# Reshaping a minibinder's interface with PasA

The target is the PasA protein from Gammaproteobacteria.

Target sequence: MSSARGLANHHLYLARLVLDAWGRECEAQQVSAATLSEAFGPACHAHLGRAYGWFLLAVAGAEPLPLEPPSRAADLPPRPAGKAVPGEIREFERLEREGWLAQMLAWAPQRPGQGSAARARQPGNLARPAPSVDGPDTFRGWARDLDSLFQRMGDSLDEY

Starting minibinder: MLTERQKRIAAEQVELHKSVLRVLTDPERKKALFEVFKAELAQYGPAFDEAIKEIEEEYERSI

Predicted structure:
């Protein structure tokens, strides 16, 4: 099994591969934008979310690794007795409440009869529903933001 | 031994990957992503060979 950082970077890479394919299909104009978004959006979102979750574990120093990554900092395994929460985790909690990370985590695919339950906790009327014109650029932005976060926090962890 | 939760999550990833393969129109990109999706599933070990077969069947159906 790979390290938590390795798994995080792997899922970011997978998200980028899917995004590149999505962008190419948009340019080809053989499949409608709505159909492409329906197929590619959930796949991109899943990989970005798993990338973030594995990175949370890497920063938290959790061992042994759980079977699946957490979705949010609040889902991290309990800390060993006497261990303080790393400052990086507190920053992740802040980003999860507002900004690009909050938006990424709040994204949900629209499905008839089921989409209203997915991530409905976010302000649905304030945040526009995932529109049929949601294209790859939104997810590319999140992938860039994740990459920057991973580099910034990874540099802090690798000062040796 | 993988838990039933792990198997469900892997199955969800398989269905997401199949949806992507189904809509791709470029044969070379379809093949490239197919190979990458297989490699990802292989990380779970031989217990997911059935999931790999599902991806293979979708790819064959789509060409």
């Amino acid at each position: 099994m790979s390290s938590a950082r390795g798994l995080a970077n792997h899922h970011l890479y997978l998200a980028r591969l899917v995004l590149d394919a999505w962008g190419r299909e948009c340019e080809a104009q053989q499949v409608s934008a709505a159909t492409l978004s329906e197929a590619f959006g959930p796949a991109c979102h899943a990989h970005l979310g798993r990338a973030y979750g594995w990175f949370l574990l890497a920063v938290a120093g959790a061992e042994p690794l759980p079977l699946e990554p957490p979705s949010r900092a609040a889902d991290l395994p309990p800390r060993p007795a006497g261990k303080a929460v790393p400052g990086e985790i507190r920053e992740f909690e802040r980003l999860e409440r507002e900004g690009w990370l909050a938006q990424m985590l709040a994204w949900a695919p629209q499905r008839p009869g089921q989409g209203s339950a997915a991530r409905a906790r976010q302000p649905g009327n304030l945040a526009r529903p995932a529109p049929s014109v949601d294209g790859p650029d939104t997810f590319r932005g999140w992938a860039r933001d994740l990459d920057s976060l991973f580099q910034r926090m990874g540099d802090s962890l690798d000062e040796y | 031994m993988l838990t039933e939760r792990q198997k469900r999550i892997a199955a969800e990833q398989v269905e997401l990957h199949k949806s992507v393969l189904r809509v791709l129109t470029d044969p070379e990109r379809k093949k490239a992503l197919f190979e990458v999706f297989k490699a990802e599933l292989a990380q779970y070990g031989p217990a997911f060979d059935e999931a790999i077969k599902e991806i293979e069947e979708e790819y064959e159906r789509s060409i």

Every structure and binding change described here comes from computational prediction, with nothing measured in the lab.

## Round 1: Leu16 to Ile, Leu24 to Lys

Leu16, in the binder's first helix, rests on target Pro42 and Ala43, while Leu24, in the loop between the helices, lies against target Glu25 and Phe40. For the variant with Leu16 to Ile and Leu24 to Lys, predicted binding deteriorates sharply.

No reliable bound arrangement emerges, so the starting design remains the incumbent. A charged lysine may suit the target's Phe40 poorly, though the branched isoleucine could also disturb helix packing.

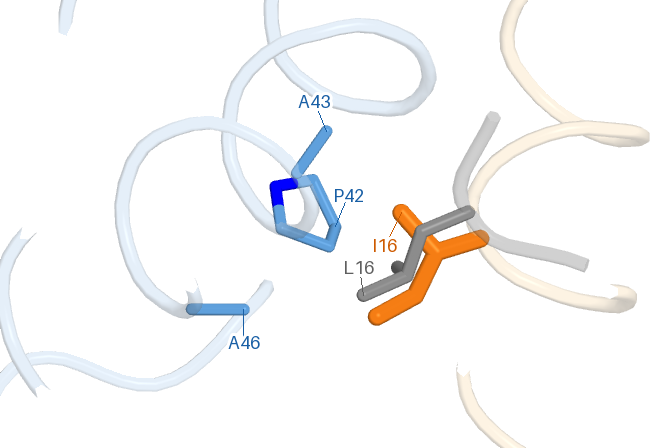
Leu16 to Ile beside target Pro42, Ala43 and Ala46, with the old side chain gray, the new one orange and target residues blue. Only one of the repeated predictions is pictured each time, with dashes for its possible hydrogen bonds; a bond that most other predictions lack is treated as absent in the text.

## Round 2: Thr25 to Val, Phe37 to Asp

The binder's loop residue Thr25 hydrogen-bonds to target Glu25 and Gln30, and Phe37 in its second helix covers target Val18. Thr25 to Val and Phe37 to Asp are evaluated together, and the computed call is strongly unfavorable.

The binder cannot be placed with confidence. Either replacement could be responsible: valine lacks threonine's hydroxyl, and aspartate puts a charge where a ring met a hydrophobic surface.

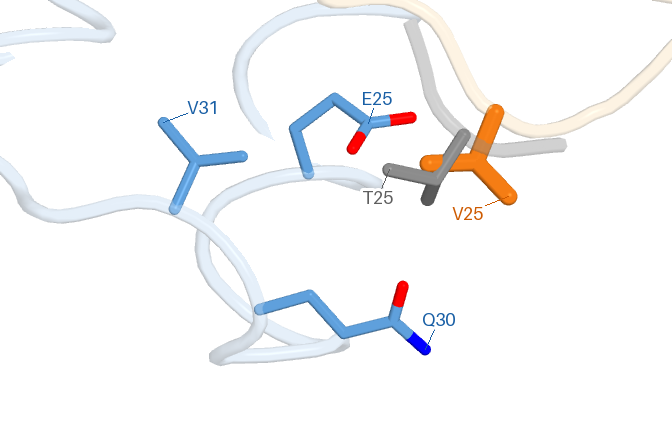
Thr25 to Val near target Glu25, Gln30 and Val31.

## Round 3: Leu24 to Val, Leu33 to Phe

Leu24 to Val shortens the loop side chain touching target Glu25 and Phe40, and Leu33 to Phe enlarges a second-helix residue that sits on target Leu17. Predicted affinity after these replacements is greatly reduced.

The modelled complex is too uncertain to show why. Changing two nonpolar shapes at once may spoil the fit.

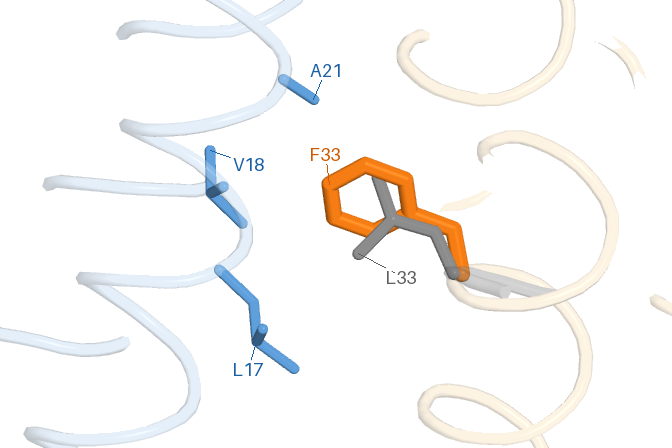
Leu33 to Phe with target Leu17, Val18 and Ala21.

## Round 4: Arg29 to Asp, Ala32 to Arg

In the binder's second helix, Arg29 touches target Ala21 and Arg24, bringing like charges together, while Ala32 has no consistent partner. If you change Arg29 to Asp and Ala32 to Arg, predicted binding goes up, and this variant becomes the incumbent.

Asp29 still meets target Ala21 and now forms a salt bridge with target Arg24. Binder Asp26 also gains a backbone hydrogen bond to target Glu25. Turning repulsion into attraction is the likeliest benefit, since Arg32 adds a positive charge near the same target arginine, but the replacements are not tested separately.

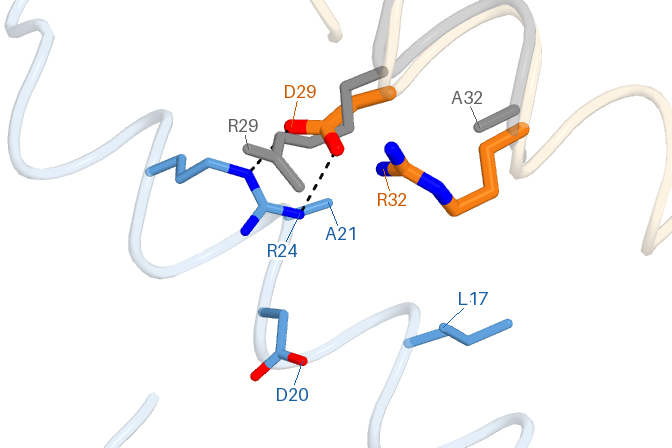
Arg29 to Asp and Ala32 to Arg among target Leu17, Asp20, Ala21 and Arg24.

## Round 5: Gln6 to Asn, Leu33 to Trp, Val36 to Phe

Gln6 to Asn trims a first-helix residue touching target Leu67. In the second helix, Leu33 to Trp adds bulk over target Leu17, as does Val36 to Phe over target Leu14 and Leu17. For this variant, binding is expected to deteriorate substantially.

Asn6 and Phe36 keep the old partners, and Trp33 also reaches target Val18 and Ala21. However, binder Asp26 loses its backbone bond and Asp29 leaves target Ala21. The large rings may wedge the neighboring loop out of position.

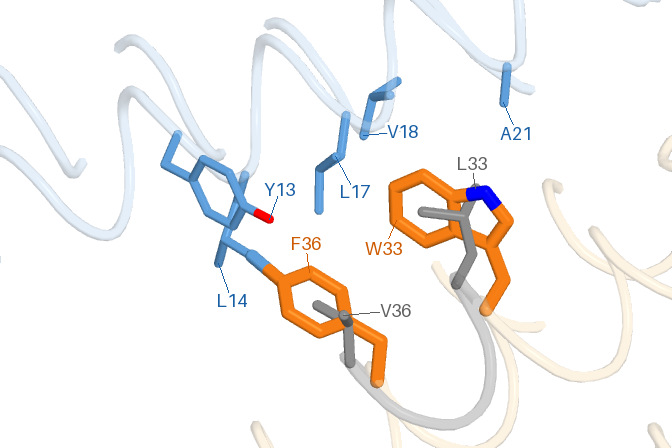
Leu33 to Trp and Val36 to Phe facing target Tyr13, Leu14, Leu17, Val18 and Ala21.

## Round 6: Ser19 to Thr, Phe37 to Leu

Ser19 in the binder's first helix sits against target Ala39, and binder Phe37 against target Val18. Ser19 to Thr and Phe37 to Leu are assessed as a pair, and the prediction is unfavorable.

Thr19 keeps its partner, but Leu37 makes no lasting contact, and binder Val23 slips off target Leu36. New hydrogen bonds, from binder His17 to target His47 and binder Glu40 to target His10, apparently do not compensate. Position 37 may need phenylalanine's reach.

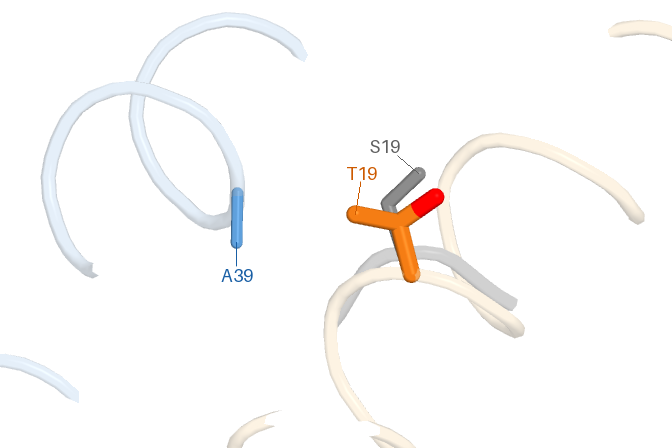
Ser19 to Thr next to target Ala39.

## Round 7: Leu16 to Gln, Asp29 to Val

Leu16 to Gln puts a polar group where the binder touches target Pro42, and Asp29 to Val replaces the salt-bridge partner of target Arg24. Computed affinity after the pair is much reduced.

Gln16 contacts target Pro42 and Ala43. Val29 lies against target Ala21 and Arg24 but offers no charge, and binder Asp26 pairs with that arginine instead, giving up its backbone bond. Binder Arg32 shifts toward target Tyr13 and Leu17. This rearrangement seems a poor substitute for the Asp29 salt bridge.

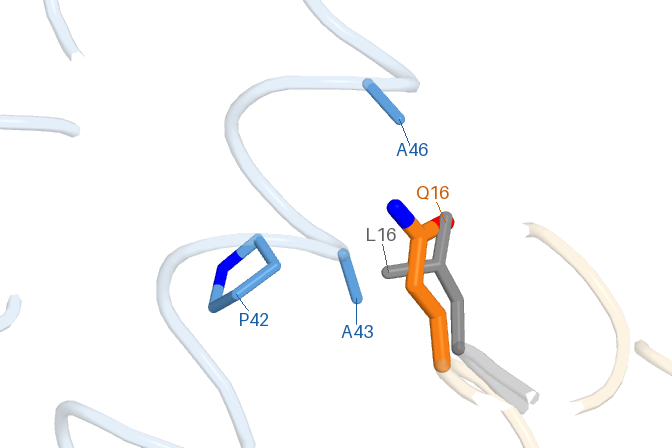
Leu16 to Gln beside target Pro42, Ala43 and Ala46.

## Round 8: Ile9 to Tyr, Leu33 to Arg

Ile9 in the binder's first helix leans on target Glu68, and binder Leu33 on target Leu17. If you change Ile9 to Tyr and Leu33 to Arg, modelled binding drops steeply.

There is no dependable complex to inspect. Arginine's charge is plausibly costly on the hydrophobic surface around target Leu17, although the bulky tyrosine may contribute.

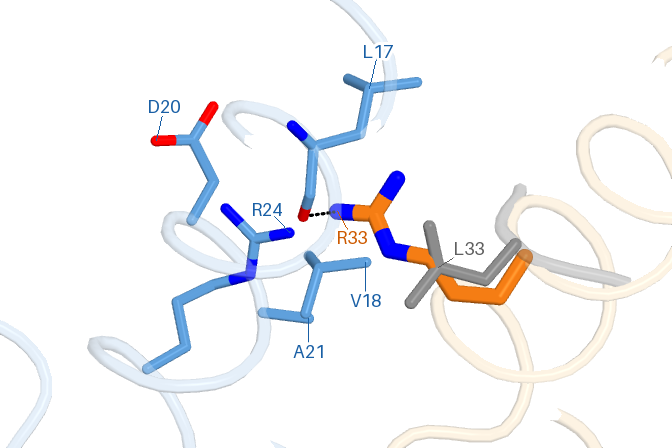
Leu33 to Arg with target Leu17, Val18, Asp20, Ala21 and Arg24.

## Round 9: Leu33 to Ala, Gln43 to Glu

Leu33 to Ala cuts back the side chain on target Leu17. Farther along the second helix, Gln43 to Glu alters a residue that only grazes target Met1, Leu7 and His10. For this variant, predicted binding deteriorates severely.

The binder's placement is again uncertain. Alanine is probably too small to fill leucine's space, but the added charge cannot be ruled out here.

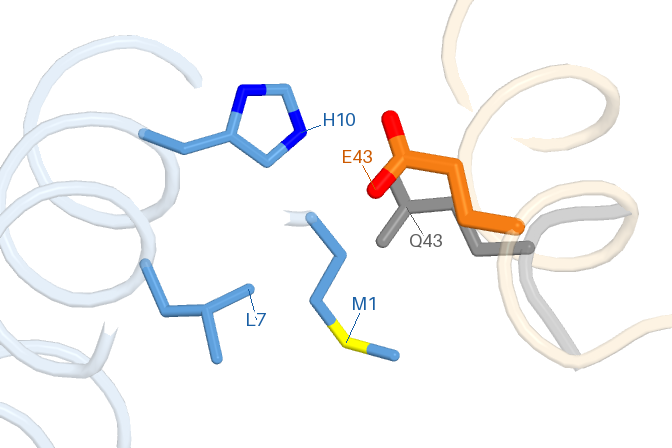
Gln43 to Glu near target Met1, Leu7 and His10, with the variant overlaid on the incumbent's pose.

## Round 10: Glu4 to Pro, Val36 to Ala, Glu40 to Asp

Glu4 to Pro changes a first-helix residue with no regular target contact. In the second helix, Val36 to Ala shrinks a side chain on target Leu14 and Leu17, and Glu40 to Asp shortens one that skims target His11, Leu14 and His47. The computed verdict is favorable, and all three join the incumbent.

Asp40 hydrogen-bonds to target His10 and nestles against it and target Leu14. Binder Gln43 bonds to that histidine too. Ala36 only brushes the leucines, and Pro4 stays off the interface. Shorter side chains may let the second helix settle into better bonding geometry, though the credit is shared.

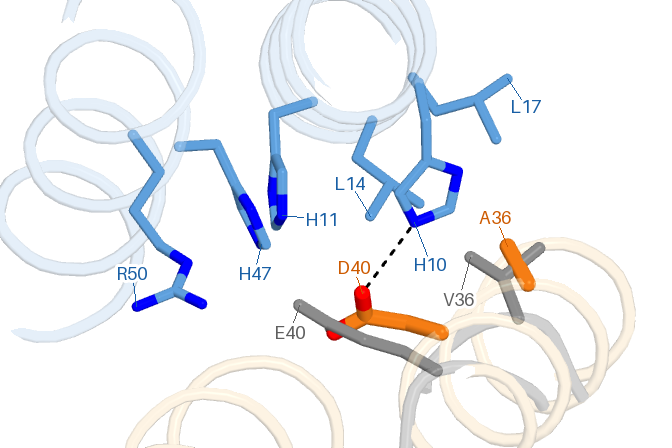
Glu40 to Asp and Val36 to Ala among target His10, His11, Leu14, Leu17, His47 and Arg50.

## Round 11: Leu33 to Phe, Tyr44 to Asp

Leu33 to Phe, over target Leu17, now comes with Tyr44 to Asp, replacing a second-helix residue that hydrogen-bonds to target Arg50 and touches target Leu67. Expected affinity after the two replacements is reduced.

Asp44 finds no stable partner despite its complementary charge, probably because it is too short. Phe33 spreads onto target Val18 and Ala21, while binder Leu24 and Asp26 lose their hold on target Glu25. The echo of Trp33 suggests that a ring here unsettles the loop.

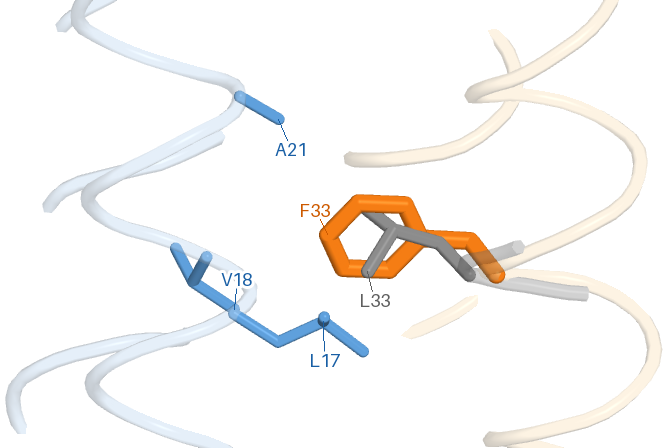
Leu33 to Phe against target Leu17, Val18 and Ala21.

## Round 12: Leu16 to His, Gln43 to Glu

Binder Leu16 touches target Pro42, and binder Gln43 hydrogen-bonds to target His10. If you change Leu16 to His and Gln43 to Glu, predicted binding stays about level, and the incumbent stands.

His16 contacts target Pro42 and Ala43, while Glu43 switches its bond to target Ser2. Both positions appear to have some latitude, which points toward Val29 and Ala33 as the main liabilities in rounds 7 and 9.

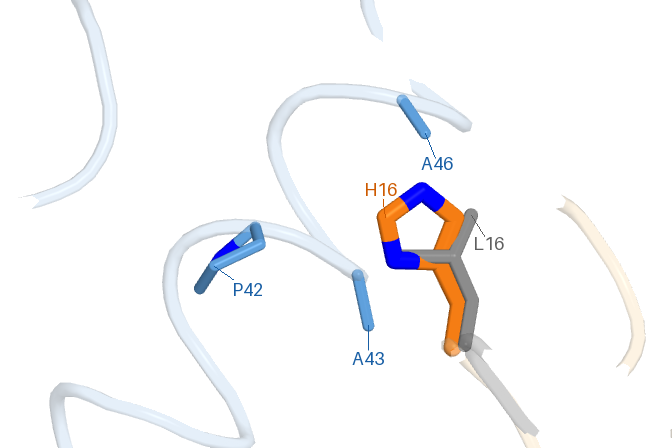
Leu16 to His beside target Pro42, Ala43 and Ala46.

## Round 13: His17 to Arg, Asp29 to Asn, Ala36 to Tyr

His17 to Arg alters a first-helix residue in faint contact with target His47. Asp29 to Asn neutralizes the partner of target Arg24, and Ala36 to Tyr enlarges the residue near target Leu14 and Leu17. For this variant, modelled binding deteriorates markedly.

Arg17 remains peripheral, Asn29 makes a hydrogen bond in place of the salt bridge, and Tyr36 lies on target Tyr13 and Leu17. Binder Ile9 and Val23 lose touch with target Leu67 and Leu36, respectively. Both the missing charge and the extra bulk are plausible causes.

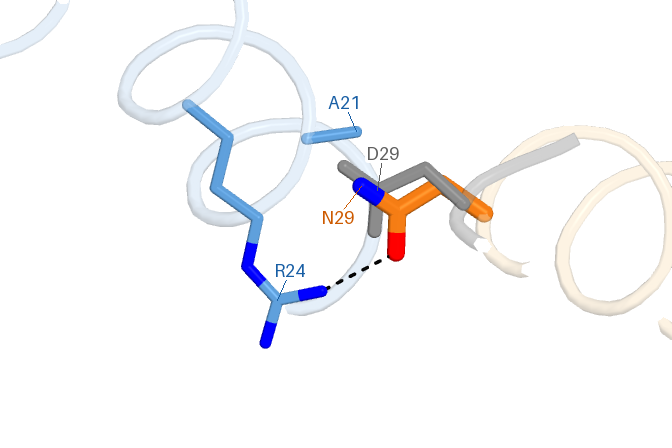
Asp29 to Asn with target Ala21 and Arg24.

## Round 14: Met1 to Gly, Leu24 to Val

Met1 to Gly changes the binder's free N-terminal end, and Leu24 to Val revisits the loop contact with target Glu25 and Phe40. The pair is evaluated, and the predicted effect is favorable, so both carry forward.

Gly1 stays unengaged and Val24 retains only target Phe40, while binder Arg32 gains contact with target Leu17 and binder Leu33 with target Val18. A smaller loop residue may let the second helix sit closer. The loss in round 3 therefore probably reflects Phe33 or the earlier sequence background.

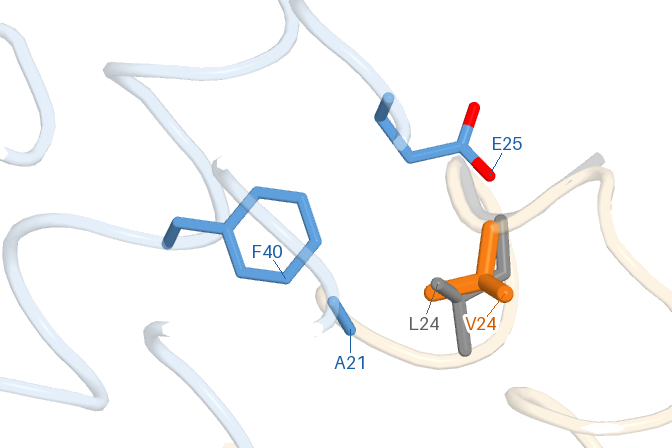
Leu24 to Val near target Ala21, Glu25 and Phe40.

## Round 15: Arg5 to Gln, Ile63 to Gln

Arg5 to Gln replaces a first-helix residue that hardly reaches target Glu68, and Ile63 to Gln changes the binder's unengaged C-terminus. Predicted affinity afterward is essentially unchanged, so neither is kept.

Gln5 rests on target Leu67, and Gln63 finds no partner. Binder Glu12 now sits near target Glu68, and their repulsion may offset the new packing.

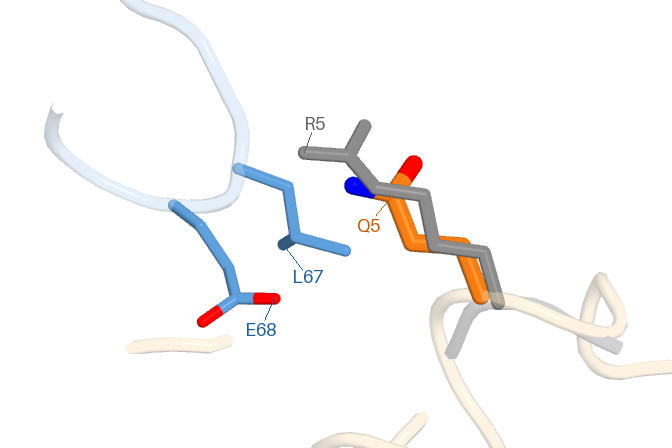
Arg5 to Gln beside target Leu67 and Glu68.

## Round 16: Gln6 to Glu, Val24 to Leu

Binder Gln6 touches target Leu67, and binder Val24 touches target Phe40. If you change Gln6 to Glu and Val24 to Leu, computed binding roughly stays put, as does the incumbent.

Glu6 keeps the same partner, and Leu24 regains target Glu25. Either aliphatic side chain seems workable at position 24, a reason for caution in crediting valine alone for round 14.

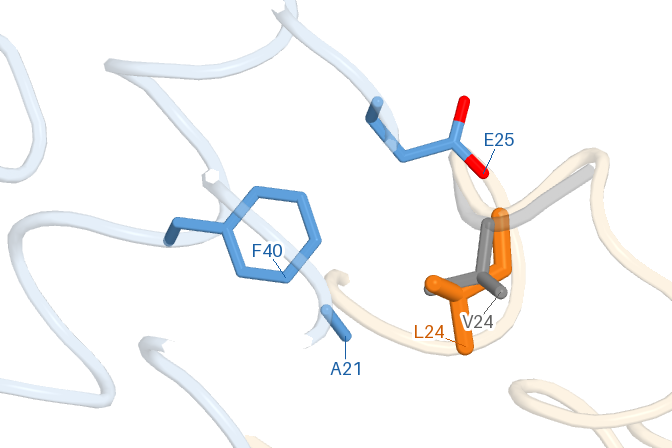
Val24 to Leu near target Ala21, Glu25 and Phe40.

## Round 17: Arg5 to Gln, Ile9 to Leu

Arg5 to Gln, at the edge of target Glu68, returns alongside Ile9 to Leu, which reshapes a side chain lying on target Leu67 and Glu68. For this variant, binding is predicted to improve, making it the incumbent.

Gln5 touches target Leu67 and now hydrogen-bonds to target Glu68, while Leu9 keeps isoleucine's partners. Binder Glu12 again approaches that glutamate, and binder Gln43 loses its packing on target His10. Because the Gln5 variant in round 15 is neutral, leucine probably matters, perhaps by helping the glutamine line up its bond.

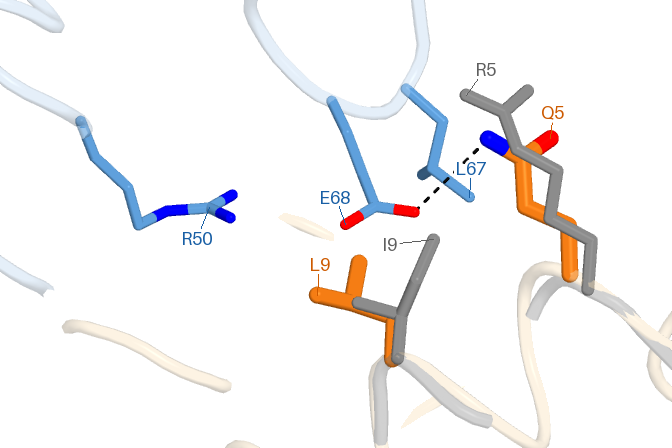
Ile9 to Leu and Arg5 to Gln with target Arg50, Leu67 and Glu68.

## Round 18: Ser19 to Ala, Thr25 to Tyr

Ser19 to Ala removes a hydroxyl beside target Ala39, and Thr25 to Tyr replaces the loop residue bonded to target Glu25 and Gln30. The computed call is neutral, and neither is adopted.

Ala19 keeps its contact. Tyr25 gives up the side-chain hydrogen bonds but retains the backbone bond to target Glu25 and lies across target Gln30 and Val31. Its broader packing may repay the lost bonds.

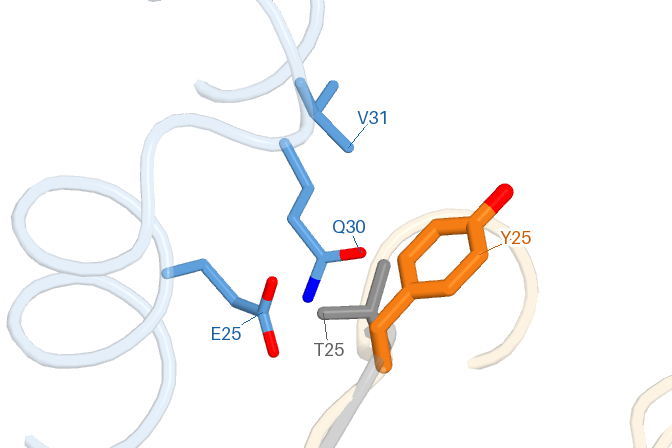
Thr25 to Tyr near target Glu25, Gln30 and Val31.

## The resulting design

The best design overall is the round 17 variant, with a confidently modelled interface and far better predicted binding than the start. It carries Met1 to Gly, Glu4 to Pro, Arg5 to Gln, Ile9 to Leu, Leu24 to Val, Arg29 to Asp, Ala32 to Arg, Val36 to Ala and Glu40 to Asp.

Final sequence: GLTPQQKRLAAEQVELHKSVLRVVTDPEDKKRLFEAFKADLAQYGPAFDEAIKEIEEEYERSI

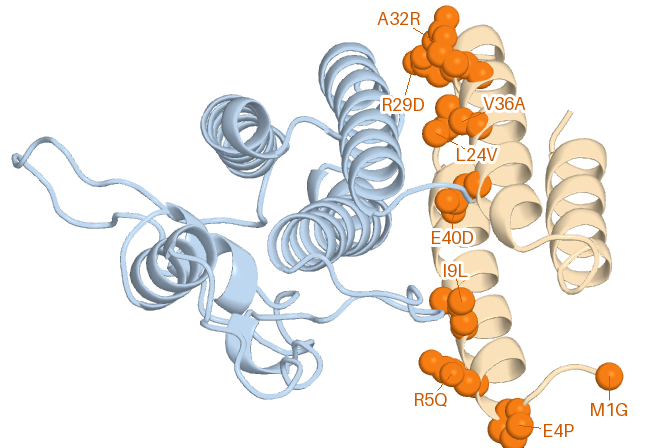
The whole final complex, with the target pale blue, the binder pale orange and side chains that differ from the start as orange spheres.

## What PasA wants from a binder

Because the replacements come in groups, preferences at single positions are inferences. Along the binder's second helix, the predictions favor hydrophobic Leu33 and Phe37 over target Leu17 and Val18, with a small residue at position 36. Polar partners flank this patch: Asp29 pairs with target Arg24, Asp40 bonds to target His10, and the long Tyr44 reaches target Arg50.

In the first helix and loop, they favor compact nonpolar side chains at positions 20, 23 and 24 around target Phe40, a small residue at 19 against target Ala39, and leucine or histidine at 16 on target Pro42. The backbone at binder positions 25 and 26 holds target Glu25, while Gln5 and Leu9 together suit the target loop at Leu67 and Glu68.

The predictions disfavor variants that replace binder Leu33 with an aromatic, charged or tiny residue, put a ring at 36, remove the negative charge at 29, place lysine at 24, or shorten the aromatics at 37 and 44. Extra contact from a bigger side chain appears to be a poor trade when it pulls the binder's loop away from its partners.